# Designing a nanobody against a bacterial winged helix-turn-helix regulator

The nanobody covers a patch of a bacterial winged helix-turn-helix transcriptional regulator where an exposed strand edge lies beside loops and helices, mixing acidic and hydrophobic side chains. All structures and binding changes here are computed predictions, and none has been checked by experiment.

Target sequence: MPDGPPTWHFLSNHAHVLISIAVDPDLTVRELAQHIGITERAVIRIIGELDEGGFLERTREGRRNHYEVHLDRPLRHPVEAHCTVGDLVQMHLKEEMAGQEG

Starting nanobody: QVQLVESGGGSVQAGGSLRLSCAASGNTYVITPMGWFRQGPGKEREGVASINTASGKTYYTDSVKGRFTISQDNAKNTIYLQMNSLKPEDTAMYFCAGASSVSRYYLDPSKYDYWGRGTQVTVSS

Predicted complex (target, then binder):
Amino acid sequence: MPDGPPTWHFLSNHAHVLISIAVDPDLTVRELAQHIGITERAVIRIIGELDEGGFLERTREGRRNHYEVHLDRPLRHPVEAHCTVGDLVQMHLKEEMAGQEG
Amino acid sequence: QVQLVESGGGSVQAGGSLRLSCAASGNTYVITPMGWFRQGPGKEREGVASINTASGKTYYTDSVKGRFTISQDNAKNTIYLQMNSLKPEDTAMYFCAGASSVSRYYLDPSKYDYWGRGTQVTVSS
């Protein structure tokens, strides 16, 4: 039996960031870090990597960052490349939608 | 390819109600947000109501808040617009729209990639 917190997760923190922004594009870096349980520096790095990969765009208007998540982009790994970012987001939300109907 | 088909338009008296439907077909799991836009004679197309179909969050232009309700049925890939307490200024061609990306600009028509042909709503005084 494990005696501490789990040492691995099924989804990477890249997936956690991408899903969180698709659900609420107004989230701040601090809110993302708190929600996911990683540092703000890690969130900033991950957003930059997702932007470079074409999975989201970050723009600055005044003091705020604005995000646009591209749901039609295929996932990267060949094992799941037949799926899109949109599929990933839909899979994540099934439990939350059921709970909301509750 | 994604196709959007609106229905439910028509003519009503002021104070009446109409319910619009928009059925999406094709690769619909990549369409969010979806929304309703309208264009009156000689006016520019404006956002009315939208929904992030992944989260269920809804957004409304100020002039329709409390009167219009957007909803979805994900099993049928369909969104609805319930329009109550209709006014003559609501008279317009109403368009269903969908996007393959999500951002905070839910009522900006330039952020939508797929458009229906529109359905006419006419409200007489």

Numbering runs sequentially along each chain. At the start, the binder's CDR3 loop pairs backbone to backbone with the target, S100 with target L71 and V102 with target V69. CDR2 meets target A22 to D24, while CDR1 lies against target L71, D72, T84 and D87. Each variant is compared with its parent, the best design so far.

1. What happens when the binder takes Y29N, S55G and S103T? The result is a predicted gain, and this variant becomes the parent. In CDR1, Y29 rests on target T84 and D87, whereas N29 only grazes T84, and neighbouring V30 now reaches target G86 and Q90. G55 in CDR2 nearly loses touch with target V23, while T103 in CDR3 stays against target E68. No single substitution can be credited.

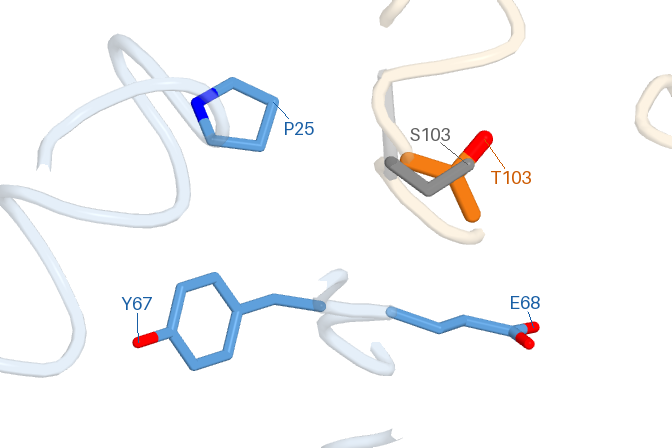
S103T is shown with the old side chain in gray, the new one in orange, and target P25, Y67 and E68 in blue. The close-ups each come from a single predicted structure, whose polar contacts are dashed; the text goes by what most predictions agree on, which may be fewer bonds.

2. Does CDR3 benefit from T103S, R104Y and Y106W? The predicted effect is negative, so the parent stays. All three positions keep their packing partners, but neutral Y104 cannot replace the arginine's salt bridge to target D26. That may contribute, as may binder V30 leaving target G86 and Q90.

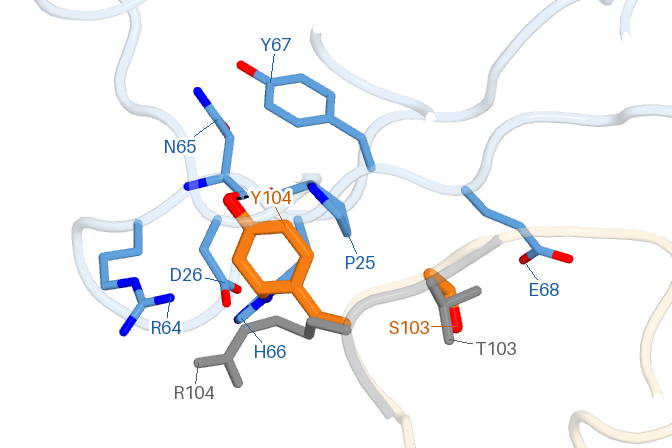
R104Y and T103S appear with target D26, H66 and E68.

3. How do I31R, T53R and R104D fare, one in each CDR? They give a better predicted binder and are carried forward. Unlike I31, R31 engages the target, with a backbone hydrogen bond to Q90 and contact with L93. Position 53 still has no steady partner. D104 gives up the salt bridge and sits near the like charge of target D26, yet it hydrogen-bonds to target H66, while binder Y106 bonds to D26. The new contacts plausibly outweigh the repulsion.

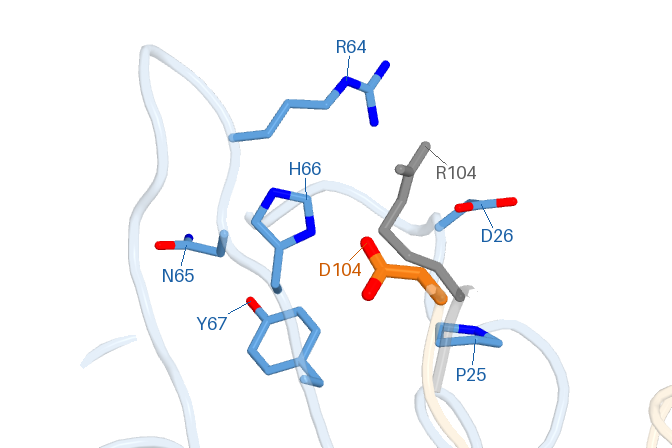
R104D is drawn among target P25, D26, R64 and H66.

4. What comes of A54W and G55Y in CDR2, together with V102I? A large predicted loss follows, and the variant is dropped. In the parent, A54 and G55 skim target V23, while V102 nestles against target A22, P25 and L71. Added bulk could crowd these sites, but the variant cannot be placed reliably enough to tell.

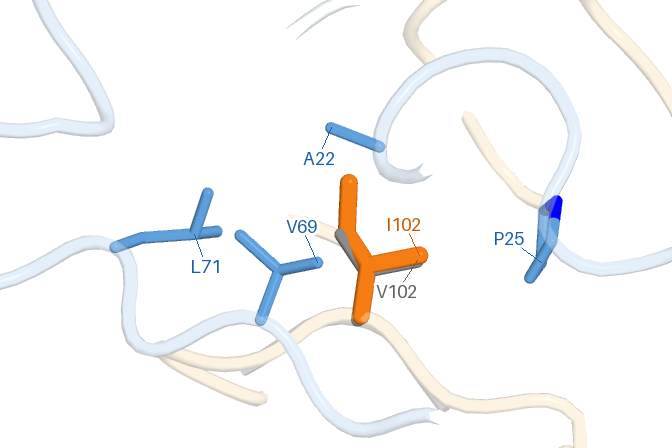
V102I is shown beside target A22, P25, V69 and L71.

5. Does lengthening an acid, with D104E alone, matter? It brings a predicted loss, so aspartate stays. E104 keeps the hydrogen bond to target H66 and remains near target D26, but leaves target P25. Binder R31, V102 and Y105 also lose contacts. Since the charge is the same, the shorter side chain probably fits better.

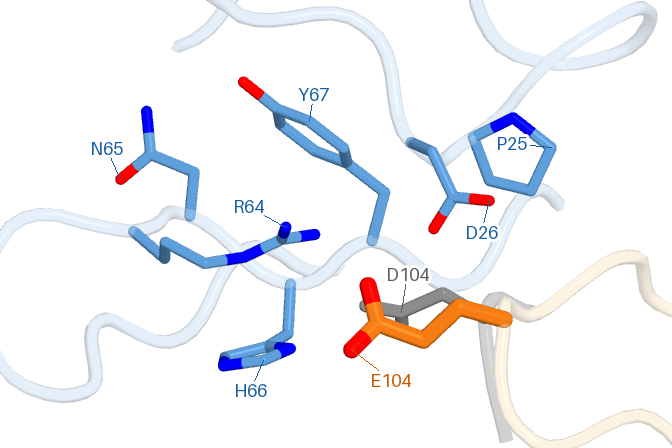
D104E appears with target P25, D26 and H66.

6. What about N52W in CDR2 with D104N and Y105L in CDR3? This is a far poorer predicted binder and is set aside. W52 keeps a hydrogen bond to target A22 and reaches L71, but loses the bond to V23. N104 bonds to the target backbone at P25, N65 and Y67. However, L105 lacks the hydroxyl for bonding to target E61, and binder R31 loses its hold on target Q90 and L93. New hydrogen bonds at one position need not improve the whole.

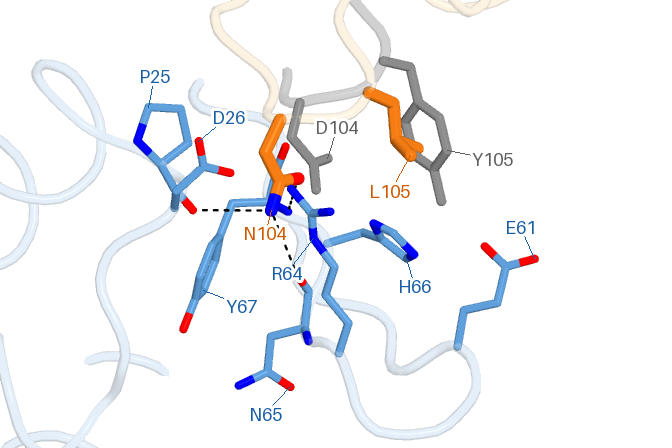
D104N and Y105L are drawn with target P25, E61, H66 and Y67.

7. How does the parent respond to N52S, S101N and T103I? The predicted effect is strongly negative, and none is kept. The parent's N52 hydrogen-bonds to the backbone of target A22 and V23, its S101 bonds to target E68 and H70, and its T103 leans on E68. These contacts may depend on side-chain size, but there is no trustworthy model of the new complex.

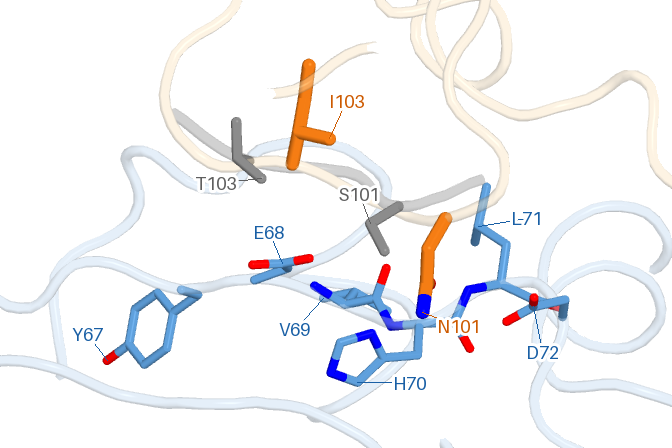
S101N and T103I are laid onto the parent's pose near target E68 and H70.

8. Can one aromatic stand in for another, as in Y105W? The predicted loss is large, so tyrosine remains. Both rings lie against target H66, but only tyrosine hydrogen-bonds to target E61. This lone substitution suggests that the hydroxyl matters, although tryptophan's bulk could also count.

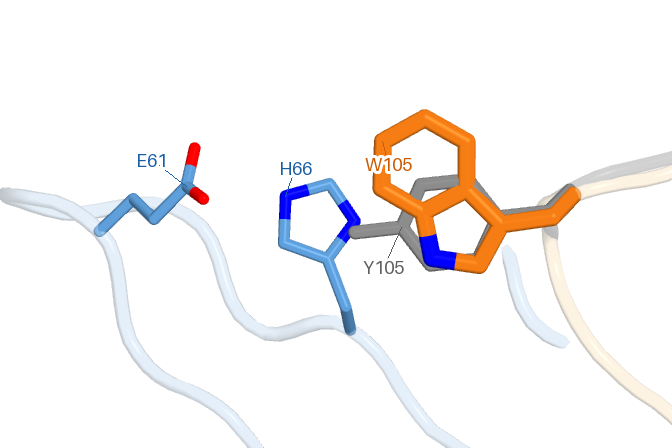
Y105W is shown with target E61 and H66.

9. What do V30T, V102L and T103N do together? They make a much poorer predicted binder, leaving the parent in place. There, V30 touches target G86, V102 sits on hydrophobic surface and T103 meets target E68. Valine and threonine branch near the backbone and favor extended strands, so replacing them at 102 and 103 might loosen the pairing with target V69. The variant's placement is too uncertain to confirm this.

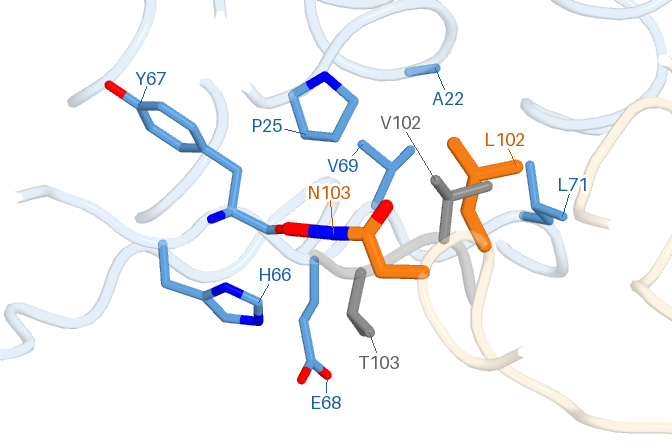
V102L and T103N appear beside target A22, E68, V69 and L71.

10. Where do A54N, S100P and Y106G lead? They lead to a large predicted loss and are discarded. No dependable binding geometry emerges, so chemistry offers only clues. Proline lacks an amide hydrogen and could disturb S100's backbone pairing with target L71. Glycine removes the ring lying on target P25 and D26, and N54 brings a polar group to where alanine brushes a hydrophobic patch.

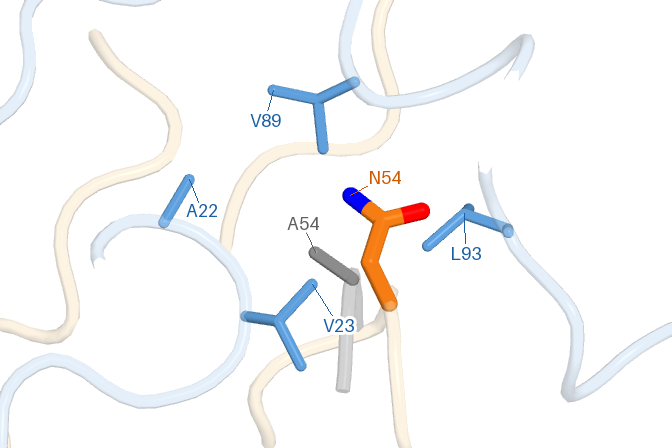
A54N is laid onto the parent's pose beside target A22, V23, V89 and L93.

11. What is the effect of P33Y, V102I and Y112F? The predicted effect is positive, making this the parent. I102 keeps the backbone bond to target V69 and contact with A22 and L71, though not P25. P33's faint touch on target L71 goes, and neither Y33 nor F112 has a steady partner. The nanobody shifts: its N27 bonds to target D72 and its N29 to the backbone of target L71, while V30 and R31 lose contacts. Isoleucine is thus tolerated at 102, which points toward the CDR2 aromatics as the trouble in variant 4.

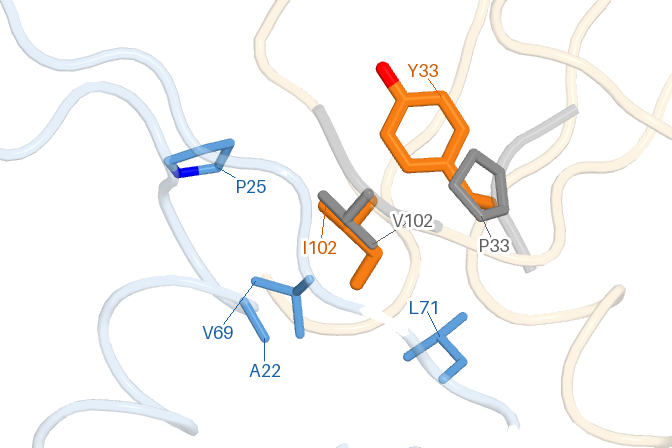
V102I and P33Y are drawn with target A22, P25, V69 and L71.

12. How do N27K, S101Q and Y105L compare with this parent? Predicted binding suffers a large loss, and they are not retained. K27 loses the hydrogen bond to target D72, despite its complementary charge. Q101 merely skims target E68 and H70, to which serine bonds, and L105 leaves target H66. A salt bridge that this parent makes between its D104 and target R64 also disappears. Any of these could contribute.

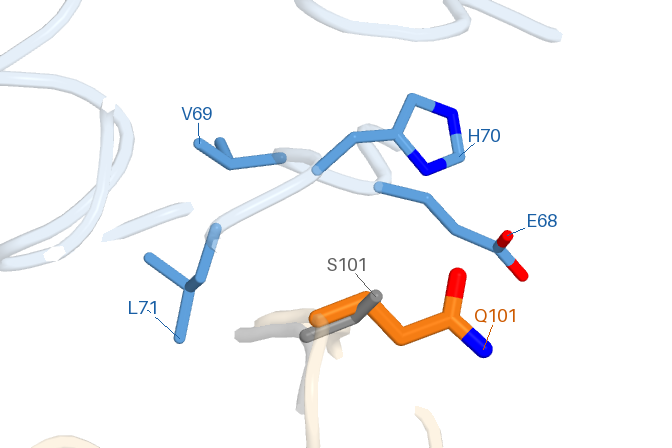
S101Q is shown against target E68, V69, H70 and L71.

13. What follows from T28I, K57L and Y114H? The variant is a far poorer predicted binder, so the parent stands. Binder T28 and Y114 are marginal to the interface, whereas K57 in CDR2 forms a salt bridge with target D24 that leucine cannot make. The missing charge is a reasonable suspect, though the variant yields no reliable complex to inspect.

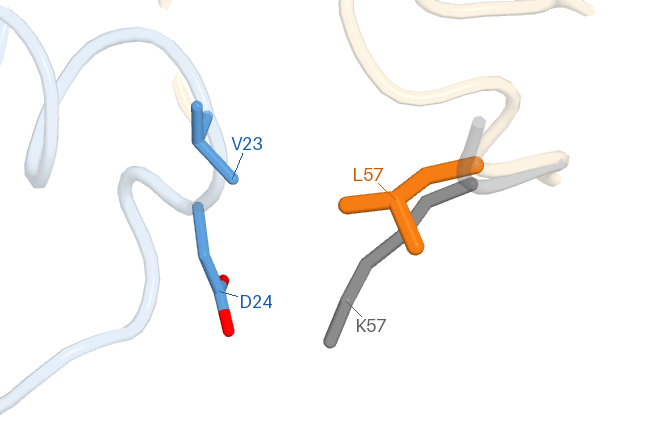
K57L is laid onto the parent's pose next to target V23 and D24.

14. What does S101Y do on its own? Its predicted effect is strongly negative, and serine is kept. Tyrosine still touches target E68 but loses the hydrogen bonds to E68 and H70, and binder T103 comes away from E68. A new bond from binder S100 to target D72 does not compensate. As variants 7 and 12 also suggest, this site seems to need a hydroxyl close to the backbone.

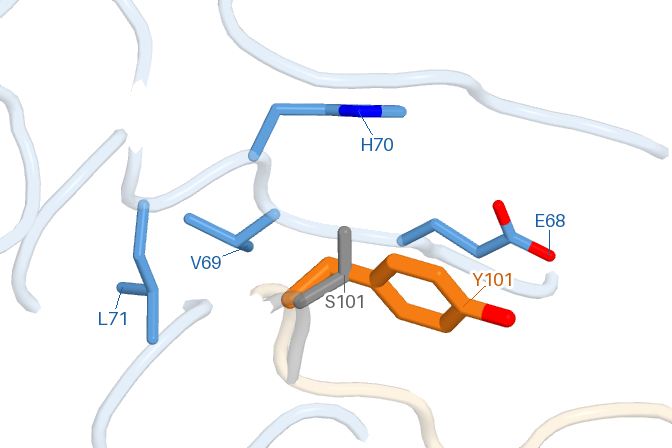
S101Y appears with target E68, V69, H70 and L71.

15. How does T32L in CDR1 play out? It gives a predicted gain and is carried forward. Threonine contacts only target L71, while leucine extends across L71, G86, V89 and Q90. Binder R31 also gains a hydrogen bond to target Q90. The longer, nonpolar side chain probably fills hydrophobic space between the target's loop and helix.

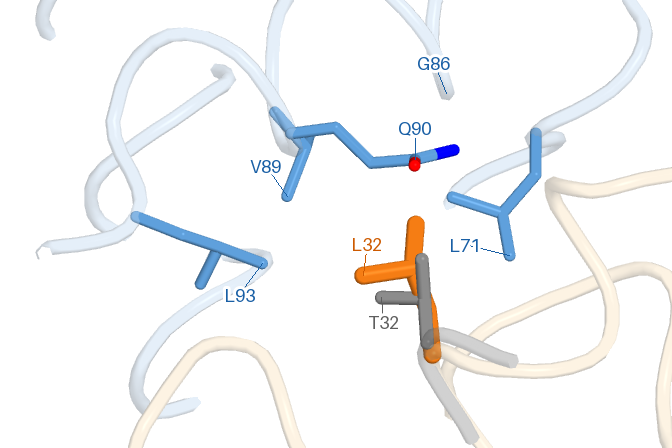
T32L is drawn among target L71, G86, V89, Q90 and L93.

16. What changes with L32M, A54S and D104S? There is a large predicted loss, and the parent is retained. M32 trades target G86 for L93, and S54 stays on target V23 while adding a bond to the A22 backbone. S104 bonds to the backbone of target Y67 but gives up the salt bridge with R64 and the hydrogen bond to H66. Binder S101 also loses target E68. These polar losses may dominate, though the substitutions are not tested separately.

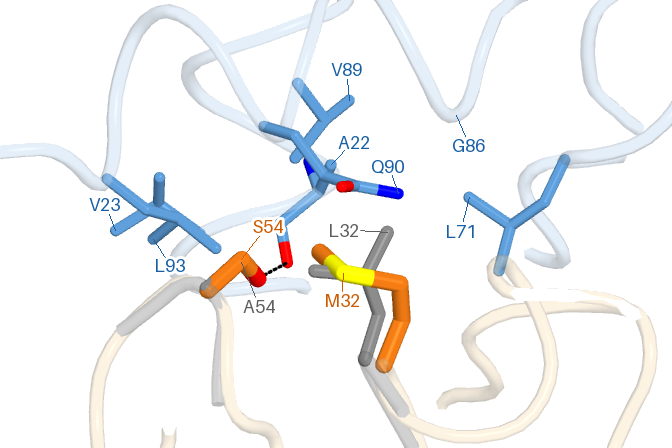
L32M and A54S are shown with target A22, V23, L71, V89 and L93.

The best design overall is variant 15, a far better predicted binder than the start. It carries Y29N, I31R, T32L, P33Y, T53R, S55G, V102I, S103T, R104D and Y112F, and its interface is modelled with confidence.

Final nanobody: QVQLVESGGGSVQAGGSLRLSCAASGNTNVRLYMGWFRQGPGKEREGVASINRAGGKTYYTDSVKGRFTISQDNAKNTIYLQMNSLKPEDTAMYFCAGASSITDYYLDPSKFDYWGRGTQVTVSS

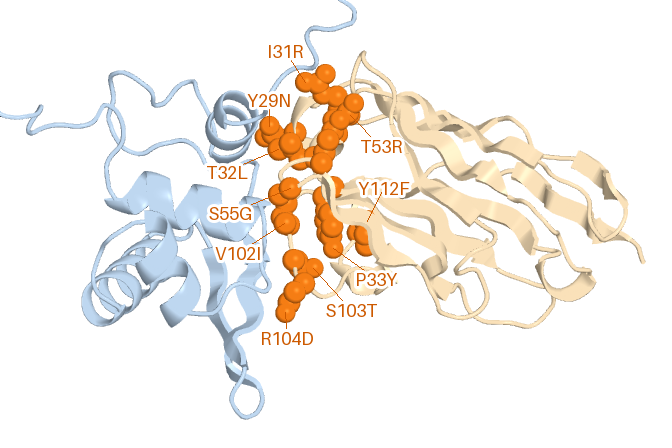
The final complex shows the target in pale blue and the binder in pale orange, with side chains that differ from the start as orange spheres.

For this target, the predictions favor a CDR3 that pairs with the backbone of target V69 and L71, using serine at 100 and valine or isoleucine at 102. Around that pairing they favor closely fitted polar groups: S101 for target E68 and H70, D104 for target R64 and H66, and Y105 for target E61 and H66. Single substitutions support each of these three choices, as well as the hydrophobic L32 against target L71 and V89.

With less direct evidence, they favor keeping binder N27 and N29 near target D72 and L71, R31 at target Q90, N52 at target A22, K57 opposite target D24, and Y106 on target D26. They argue against enlarging positions 101, 104 or 105. Bulky aromatics at 54 and 55 and proline at 100 also look best avoided, although these appear only alongside other substitutions.